Client: The target is V-type ATP synthase subunit F from Thermus thermophilus.

Target sequence: MAVIADPETAQGFRLAGLEGYGASSAEEAQSLLETLVERGGYALVAVDEALLSDPERAVERLMRGRDLPVLLPIAGLKEAFQGHDVEGYMRELVRKTIGFDIKL

Starting minibinder: MSKKEKKKAREKKEIKKSQKIVRKRQDELNDILKNKKSSKKIRRAIRRQLLKLEFVLILFAFFYKLAS

This is the structural model for those sequences.
Amino acid sequence: MAVIADPETAQGFRLAGLEGYGASSAEEAQSLLETLVERGGYALVAVDEALLSDPERAVERLMRGRDLPVLLPIAGLKEAFQGHDVEGYMRELVRKTIGFDIKL
Amino acid sequence: MSKKEKKKAREKKEIKKSQKIVRKRQDELNDILKNKKSSKKIRRAIRRQLLKLEFVLILFAFFYKLAS
Repeated sequence: MAVIADPETAQGFRLAGLEGYGASSAEEAQSLLETLVERGGYALVAVDEALLSDPERAVERLMRGRDLPVLLPIAGLKEAFQGHDVEGYMRELVRKTIGFDIKL
Repeated sequence: MSKKEKKKAREKKEIKKSQKIVRKRQDELNDILKNKKSSKKIRRAIRRQLLKLEFVLILFAFFYKLAS
């Protein structure tokens, strides 16, 4: 799994032993995303939504015929890493993720 | 205990509670994959969702480390 975020947040992920990639602009984030998809070997790539100008189009172009990686846009990652309302952040993320509905 | 220590203890407790909820959901989804006939499309959606839940657990483990 890899994470694309602002440089400081990406550094925090790397210190925790994760593949964090820093981007300072939407253009850098898109370039990193393309590189990681082309490189392969990632099941999931998380991206800070603040770094995506057009998430729907970015996903569509990169995932042409591909099954992996799962692209996960995440809001508020920088603020959570700064310690701002970590409890509220987790609660909302769980609510959004658990809300997946399965039709059998 | 200091005010700072009480805040950290509460955060750790809430992080563990949140992890339990996510793990329970992972178990439910895995049971569906093992025990029910489902279309290829549904199984793909479940596997993709399980990856998202795994990332959420990794993120919460990181928050737990920060609170330590």

Consultant: Every structure and outcome here reflects a computed view of the interface, not a laboratory measurement.

Client: Does the E11I/I42M variant bind the target more tightly than the starting design does?

Consultant: No, it is predicted to bind about as tightly, so neither mutation is kept. In binder helix 1, E11 has no steady partner, while I11 rests against target E87. In helix 2, M42 keeps isoleucine's contact with target L104 and also reaches I102. The added contacts bring no clear net benefit.

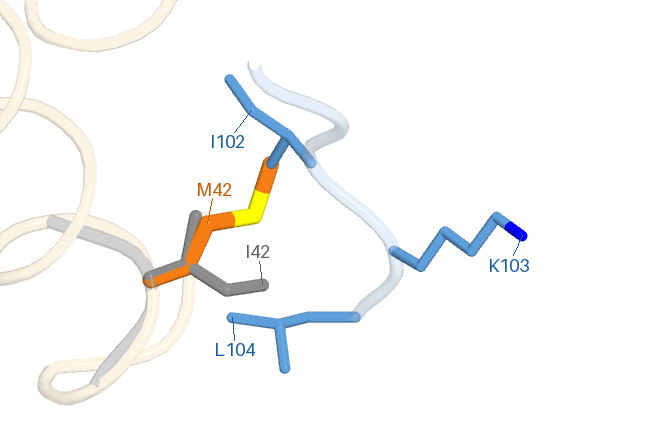
I42M beside target I102, K103 and L104, with the old side chain gray, the new one orange and target residues blue. These views use one predicted model apiece and draw its polar contacts as dashes; the discussion ignores those that don't recur across predictions.

Client: What's I32F/R48L likely to do to binding?

Consultant: Likely diminish it, so the start remains the running best. In binder helix 1, I32 grazes target L104, whereas F32 lies against I102. In helix 2, L48 still meets target V70 but cannot make arginine's hydrogen bond to the backbone of target D67. That loss may be the cost, though the mutations aren't separated.

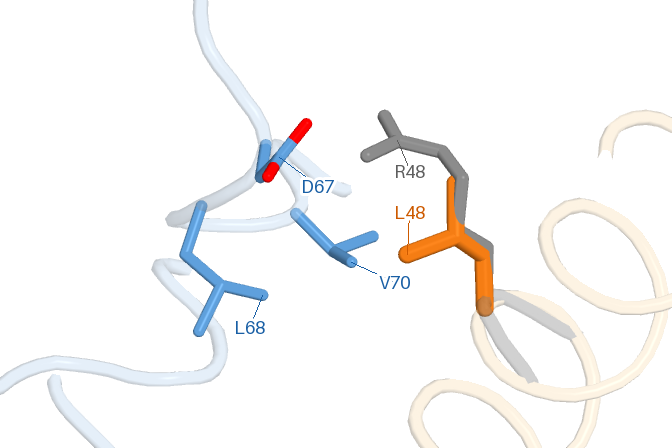
R48L with target D67, L68 and V70.

Client: Assess whether I42M/F62I damages binding to the target.

Consultant: It doesn't; predicted binding improves, and both mutations carry forward. Binder M42 again adds target I102. Further along helix 2, F62 touches only target A16, while I62 also meets F13 and F81. The smaller, branched side chain may fit better against those rings, but the credit belongs to the pair.

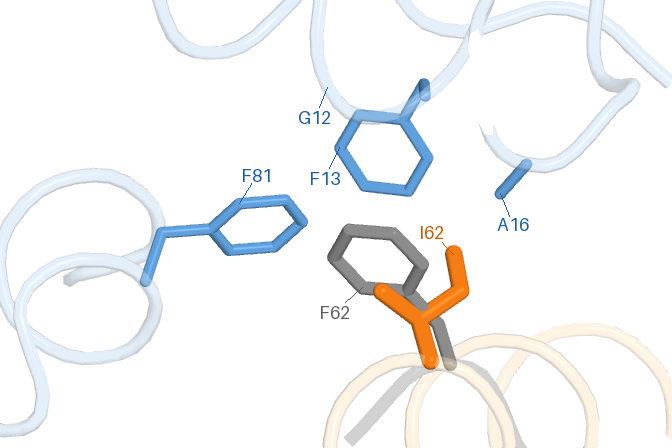
F62I with target G12, F13, A16 and F81.

Client: Does E11R/V22M bind more tightly than the running best?

Consultant: No, less tightly in the prediction, so it is dropped. Binder E11 now rests on target V86; R11 keeps that contact and adds a salt bridge to target E87. Also in helix 1, M22 settles against target V94, which valine only brushes. However, binder R10 and E14 lose their contacts with target E87, so the new arginine may just displace its neighbors.

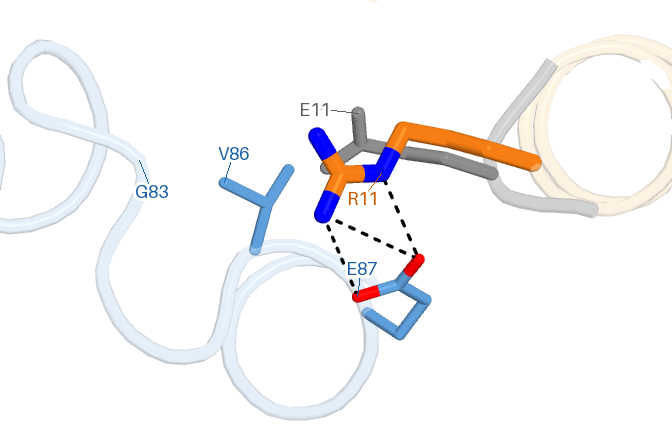
E11R with target G83, V86 and E87.

Client: What's E14F/L59M likely to do?

Consultant: Likely enhance binding, making this the running best. In binder helix 1, E14 touches only target E87, acid against acid, while F14 spreads across E87, M90, R91 and L104. In helix 2, M59 keeps target F13 and F81 and trades L77 for M90 and L93. Relieving charge repulsion and covering more nonpolar surface could both help, though neither mutation is isolated.

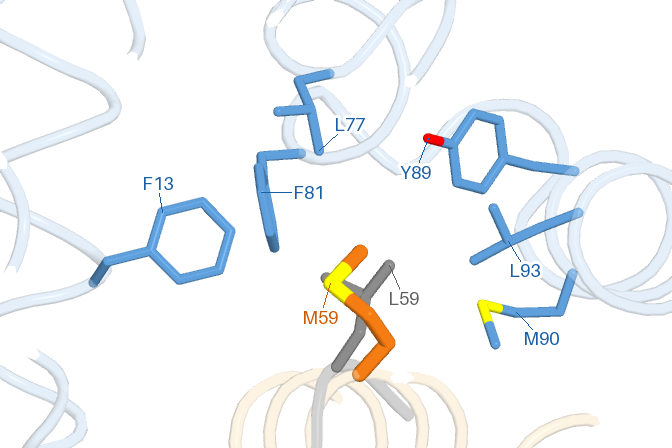
L59M among target F13, L77, F81, Y89, M90 and L93.

Client: Assess whether E11I/I46A damages binding.

Consultant: It does; modelled binding suffers, and the running best stands. Binder I11 only skims target V86, where glutamate sits snugly. Position 46, in helix 2, has no steady target contact with either side chain, so its contacts say little about its share.

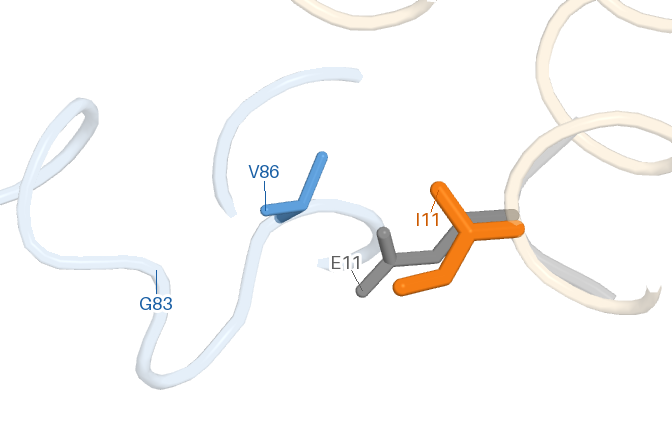
E11I with target G83 and V86.

Client: Does the L66M variant bind more tightly than the running best?

Consultant: Yes, it is predicted to bind slightly more tightly, and it carries forward. Near the end of binder helix 2, both side chains lean on target F81. Flexible methionine may fit the ring a little better, but no new contact explains the gain, and binder K7 loses a hydrogen bond to the backbone of target G83.

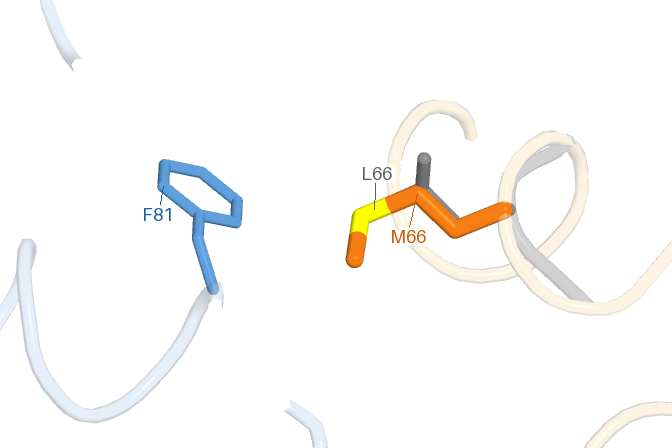
L66M beside target F81.

Client: What's K7T/R25W likely to do to binding?

Consultant: Likely diminish it slightly, so neither helix 1 mutation stays. Binder K7 hydrogen-bonds to the backbone of target H84, while the shorter T7 finds no lasting partner. W25 keeps arginine's contact with target F100 and adds V94, but binder I21 and F60 lose those same partners, respectively. The bulky ring may be replacing existing contacts.

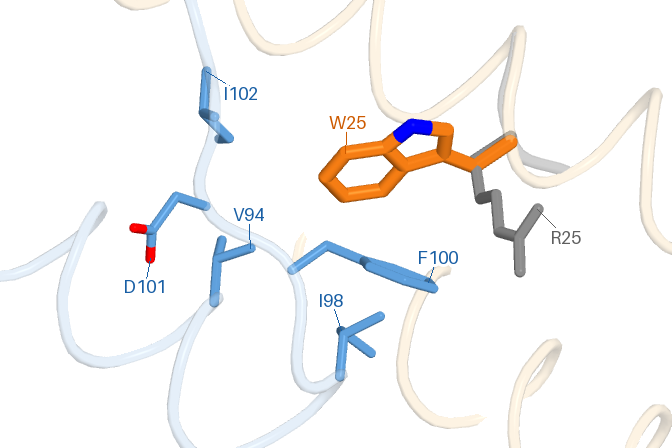
R25W with target V94, I98, F100, D101 and I102.

Client: Assess whether F14R/R44H harms binding.

Consultant: It does; predicted binding suffers badly, and the variant is set aside. Binder R14 forms a salt bridge with target E87 but gives up the ring's contacts with M90, R91 and L104. In helix 2, H44 makes a hydrogen bond to target D67 in place of arginine's salt bridge. Lost nonpolar contact and a lost charge pair could both contribute.

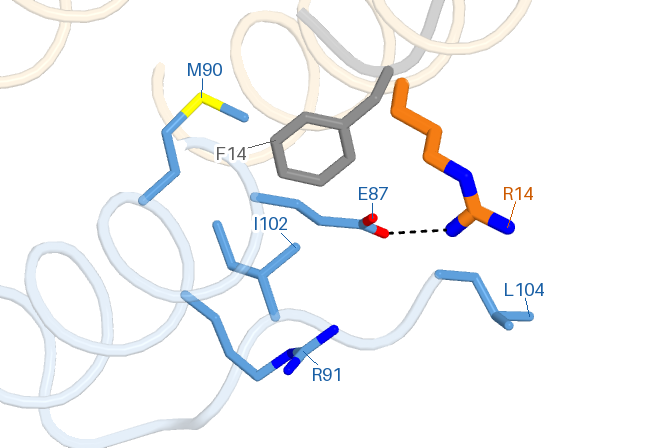
F14R with target E87, M90, R91, I102 and L104.

Client: With M66 now in the binder, does E11I/I46A bind more tightly than the running best?

Consultant: No, it is again expected to bind less tightly and isn't kept. This time binder I11 holds on to target V86, and position 46 still has no steady partner. Elsewhere, binder S18 leaves target I102 and Q49 loses its hydrogen bond to the backbone of target I98, so the cost may be indirect.

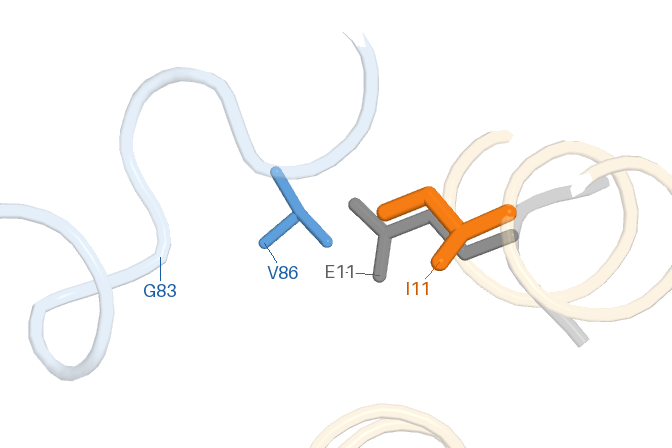
E11I beside target G83 and V86.

Client: What's K7N likely to do?

Consultant: Likely diminish binding, so the binder keeps K7. Asparagine loses the hydrogen bond to the backbone of target H84 and makes no stable contact instead. As the only mutation, it suggests that lysine's reach or positive charge matters here, which also fits the threonine variant.

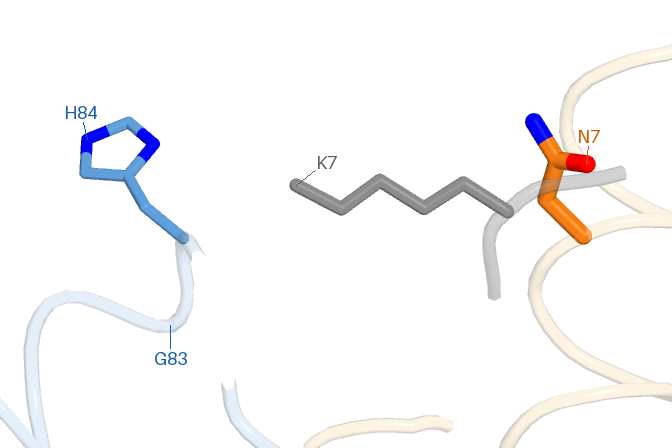
K7N with target G83 and H84.

Client: Assess whether V56L/M59F damages binding.

Consultant: It does; computed binding falls sharply, and both helix 2 mutations are dropped. Binder V56 lightly brushes target M90, V94 and T97, while L56 presses on L93, V94 and T97. F59 gains target L77 and Y89 but loses M90. Two larger side chains a turn apart may overfill the space and shift helix 1, where binder S18 loses target I102, and I21 and R25 lose target F100.

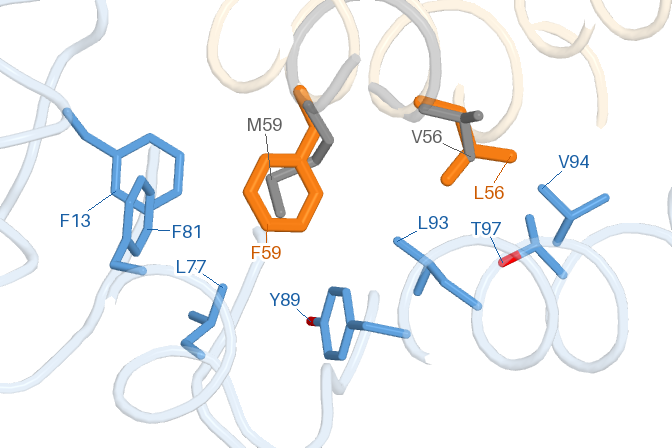
V56L/M59F among target F13, L77, F81, Y89, L93, V94 and T97.

Client: Does I62M bind more tightly than the running best?

Consultant: No, about as tightly by prediction, so the binder keeps I62. Both side chains contact target F13, A16 and F81, suggesting that this patch accepts either medium-sized nonpolar residue, branched or not.

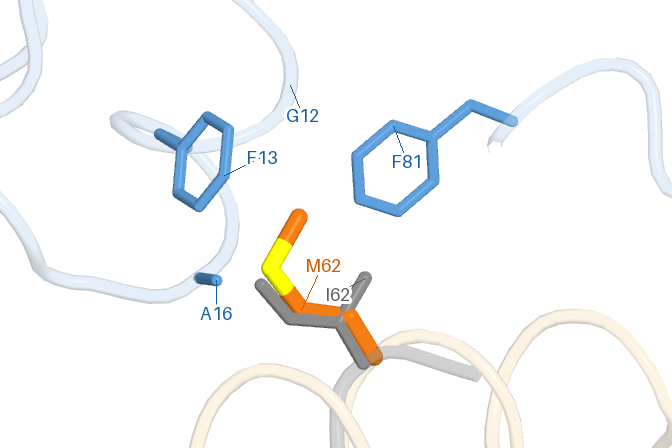
I62M with target G12, F13, A16 and F81.

Client: What's E11I alone likely to do?

Consultant: Likely diminish binding, so binder E11 stays. Both residues touch target V86, and that contact doesn't explain the decline. Glutamate might support the helix or balance nearby positive charges on the binder, and neither isoleucine nor arginine could supply that balance. This mutation could account for the E11I/I46A outcomes without any harm from I46A.

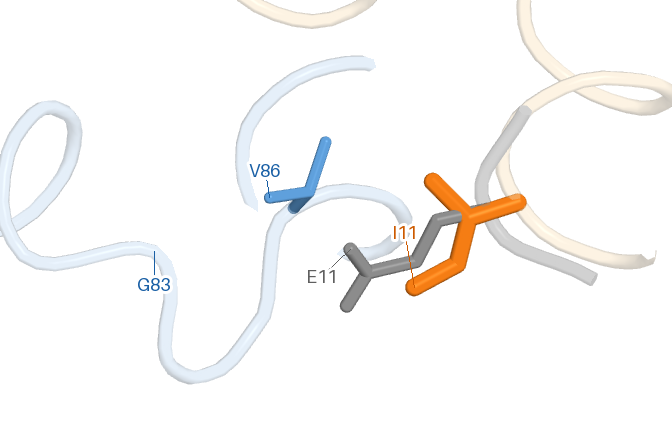
E11I next to target G83 and V86.

Client: Assess whether F63A damages binding.

Consultant: It doesn't; predicted binding is stable, and the running best is unchanged. In binder helix 2, F63 lies against target A80, F81, V86, Y89 and M90, while alanine reaches only M90. Binder M59 picks up target Y89, perhaps compensating in part. A residue with broad contacts can still be dispensable.

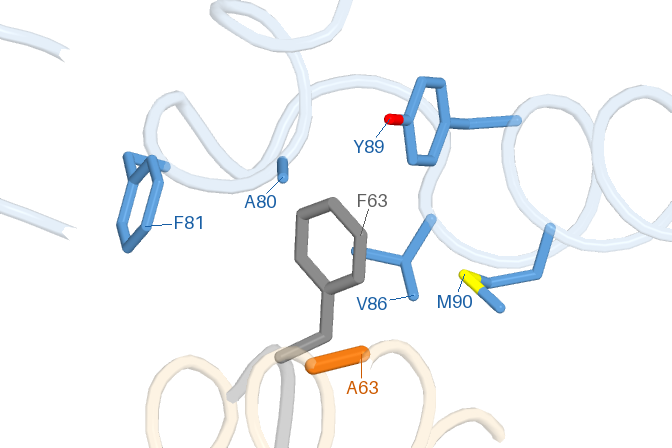
F63A among target A80, F81, V86, Y89 and M90.

Client: Does F14Y/R48N bind more tightly than the running best?

Consultant: No, it is modelled as binding less tightly and isn't kept. Binder Y14 retains target E87 and M90 but exchanges R91 and L104 for I102. N48 stays against target V70 and, like leucine earlier, loses the hydrogen bond to the D67 backbone. Either the added hydroxyl or the shortened side chain could be responsible.

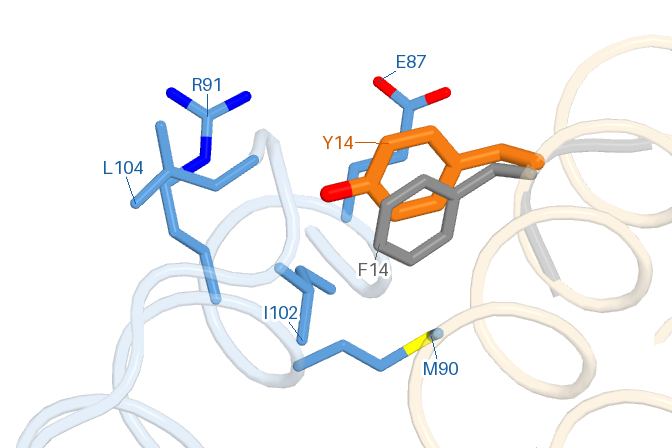
F14Y with target E87, M90, R91, I102 and L104.

Client: Which design is best overall?

Consultant: The one carrying E14F/I42M/L59M/F62I/L66M. It is predicted to bind far better than the start, with a confidently modelled interface.

Its sequence: MSKKEKKKAREKKFIKKSQKIVRKRQDELNDILKNKKSSKKMRRAIRRQLLKLEFVLIMFAIFYKMAS

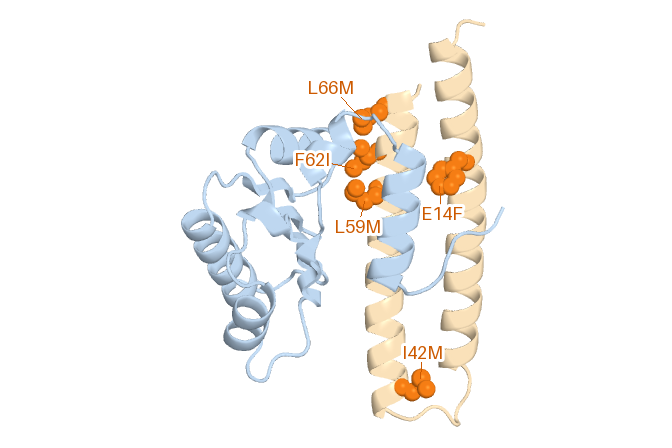
The whole final complex, with the target pale blue, the binder pale orange and side chains that differ from the start as orange spheres.

Client: What does this target want from a binder?

Consultant: The predictions favor a nonpolar helix 2 face with medium-sized side chains around target F13 and F81: methionine at 59, isoleucine or methionine at 62 and, by a small margin, methionine at 66. Binder F55 covers target M1, L44, A46, L72 and I74, though no variant tests it, while the ring at 63 appears optional. On helix 1, they favor phenylalanine at 14, against target M90, R91 and L104. The gains at 14, 42, 59 and 62 come from pairs, so individual shares are uncertain.

Around that core, they favor keeping binder E11 and the long, positive side chains: K7 for the backbone of target H84, and R44 and R48 for target D67. They disfavor shortening K7, putting isoleucine at 11 and, most strongly, enlarging 56 and 59 together or giving up the F14 ring along with the R44 salt bridge.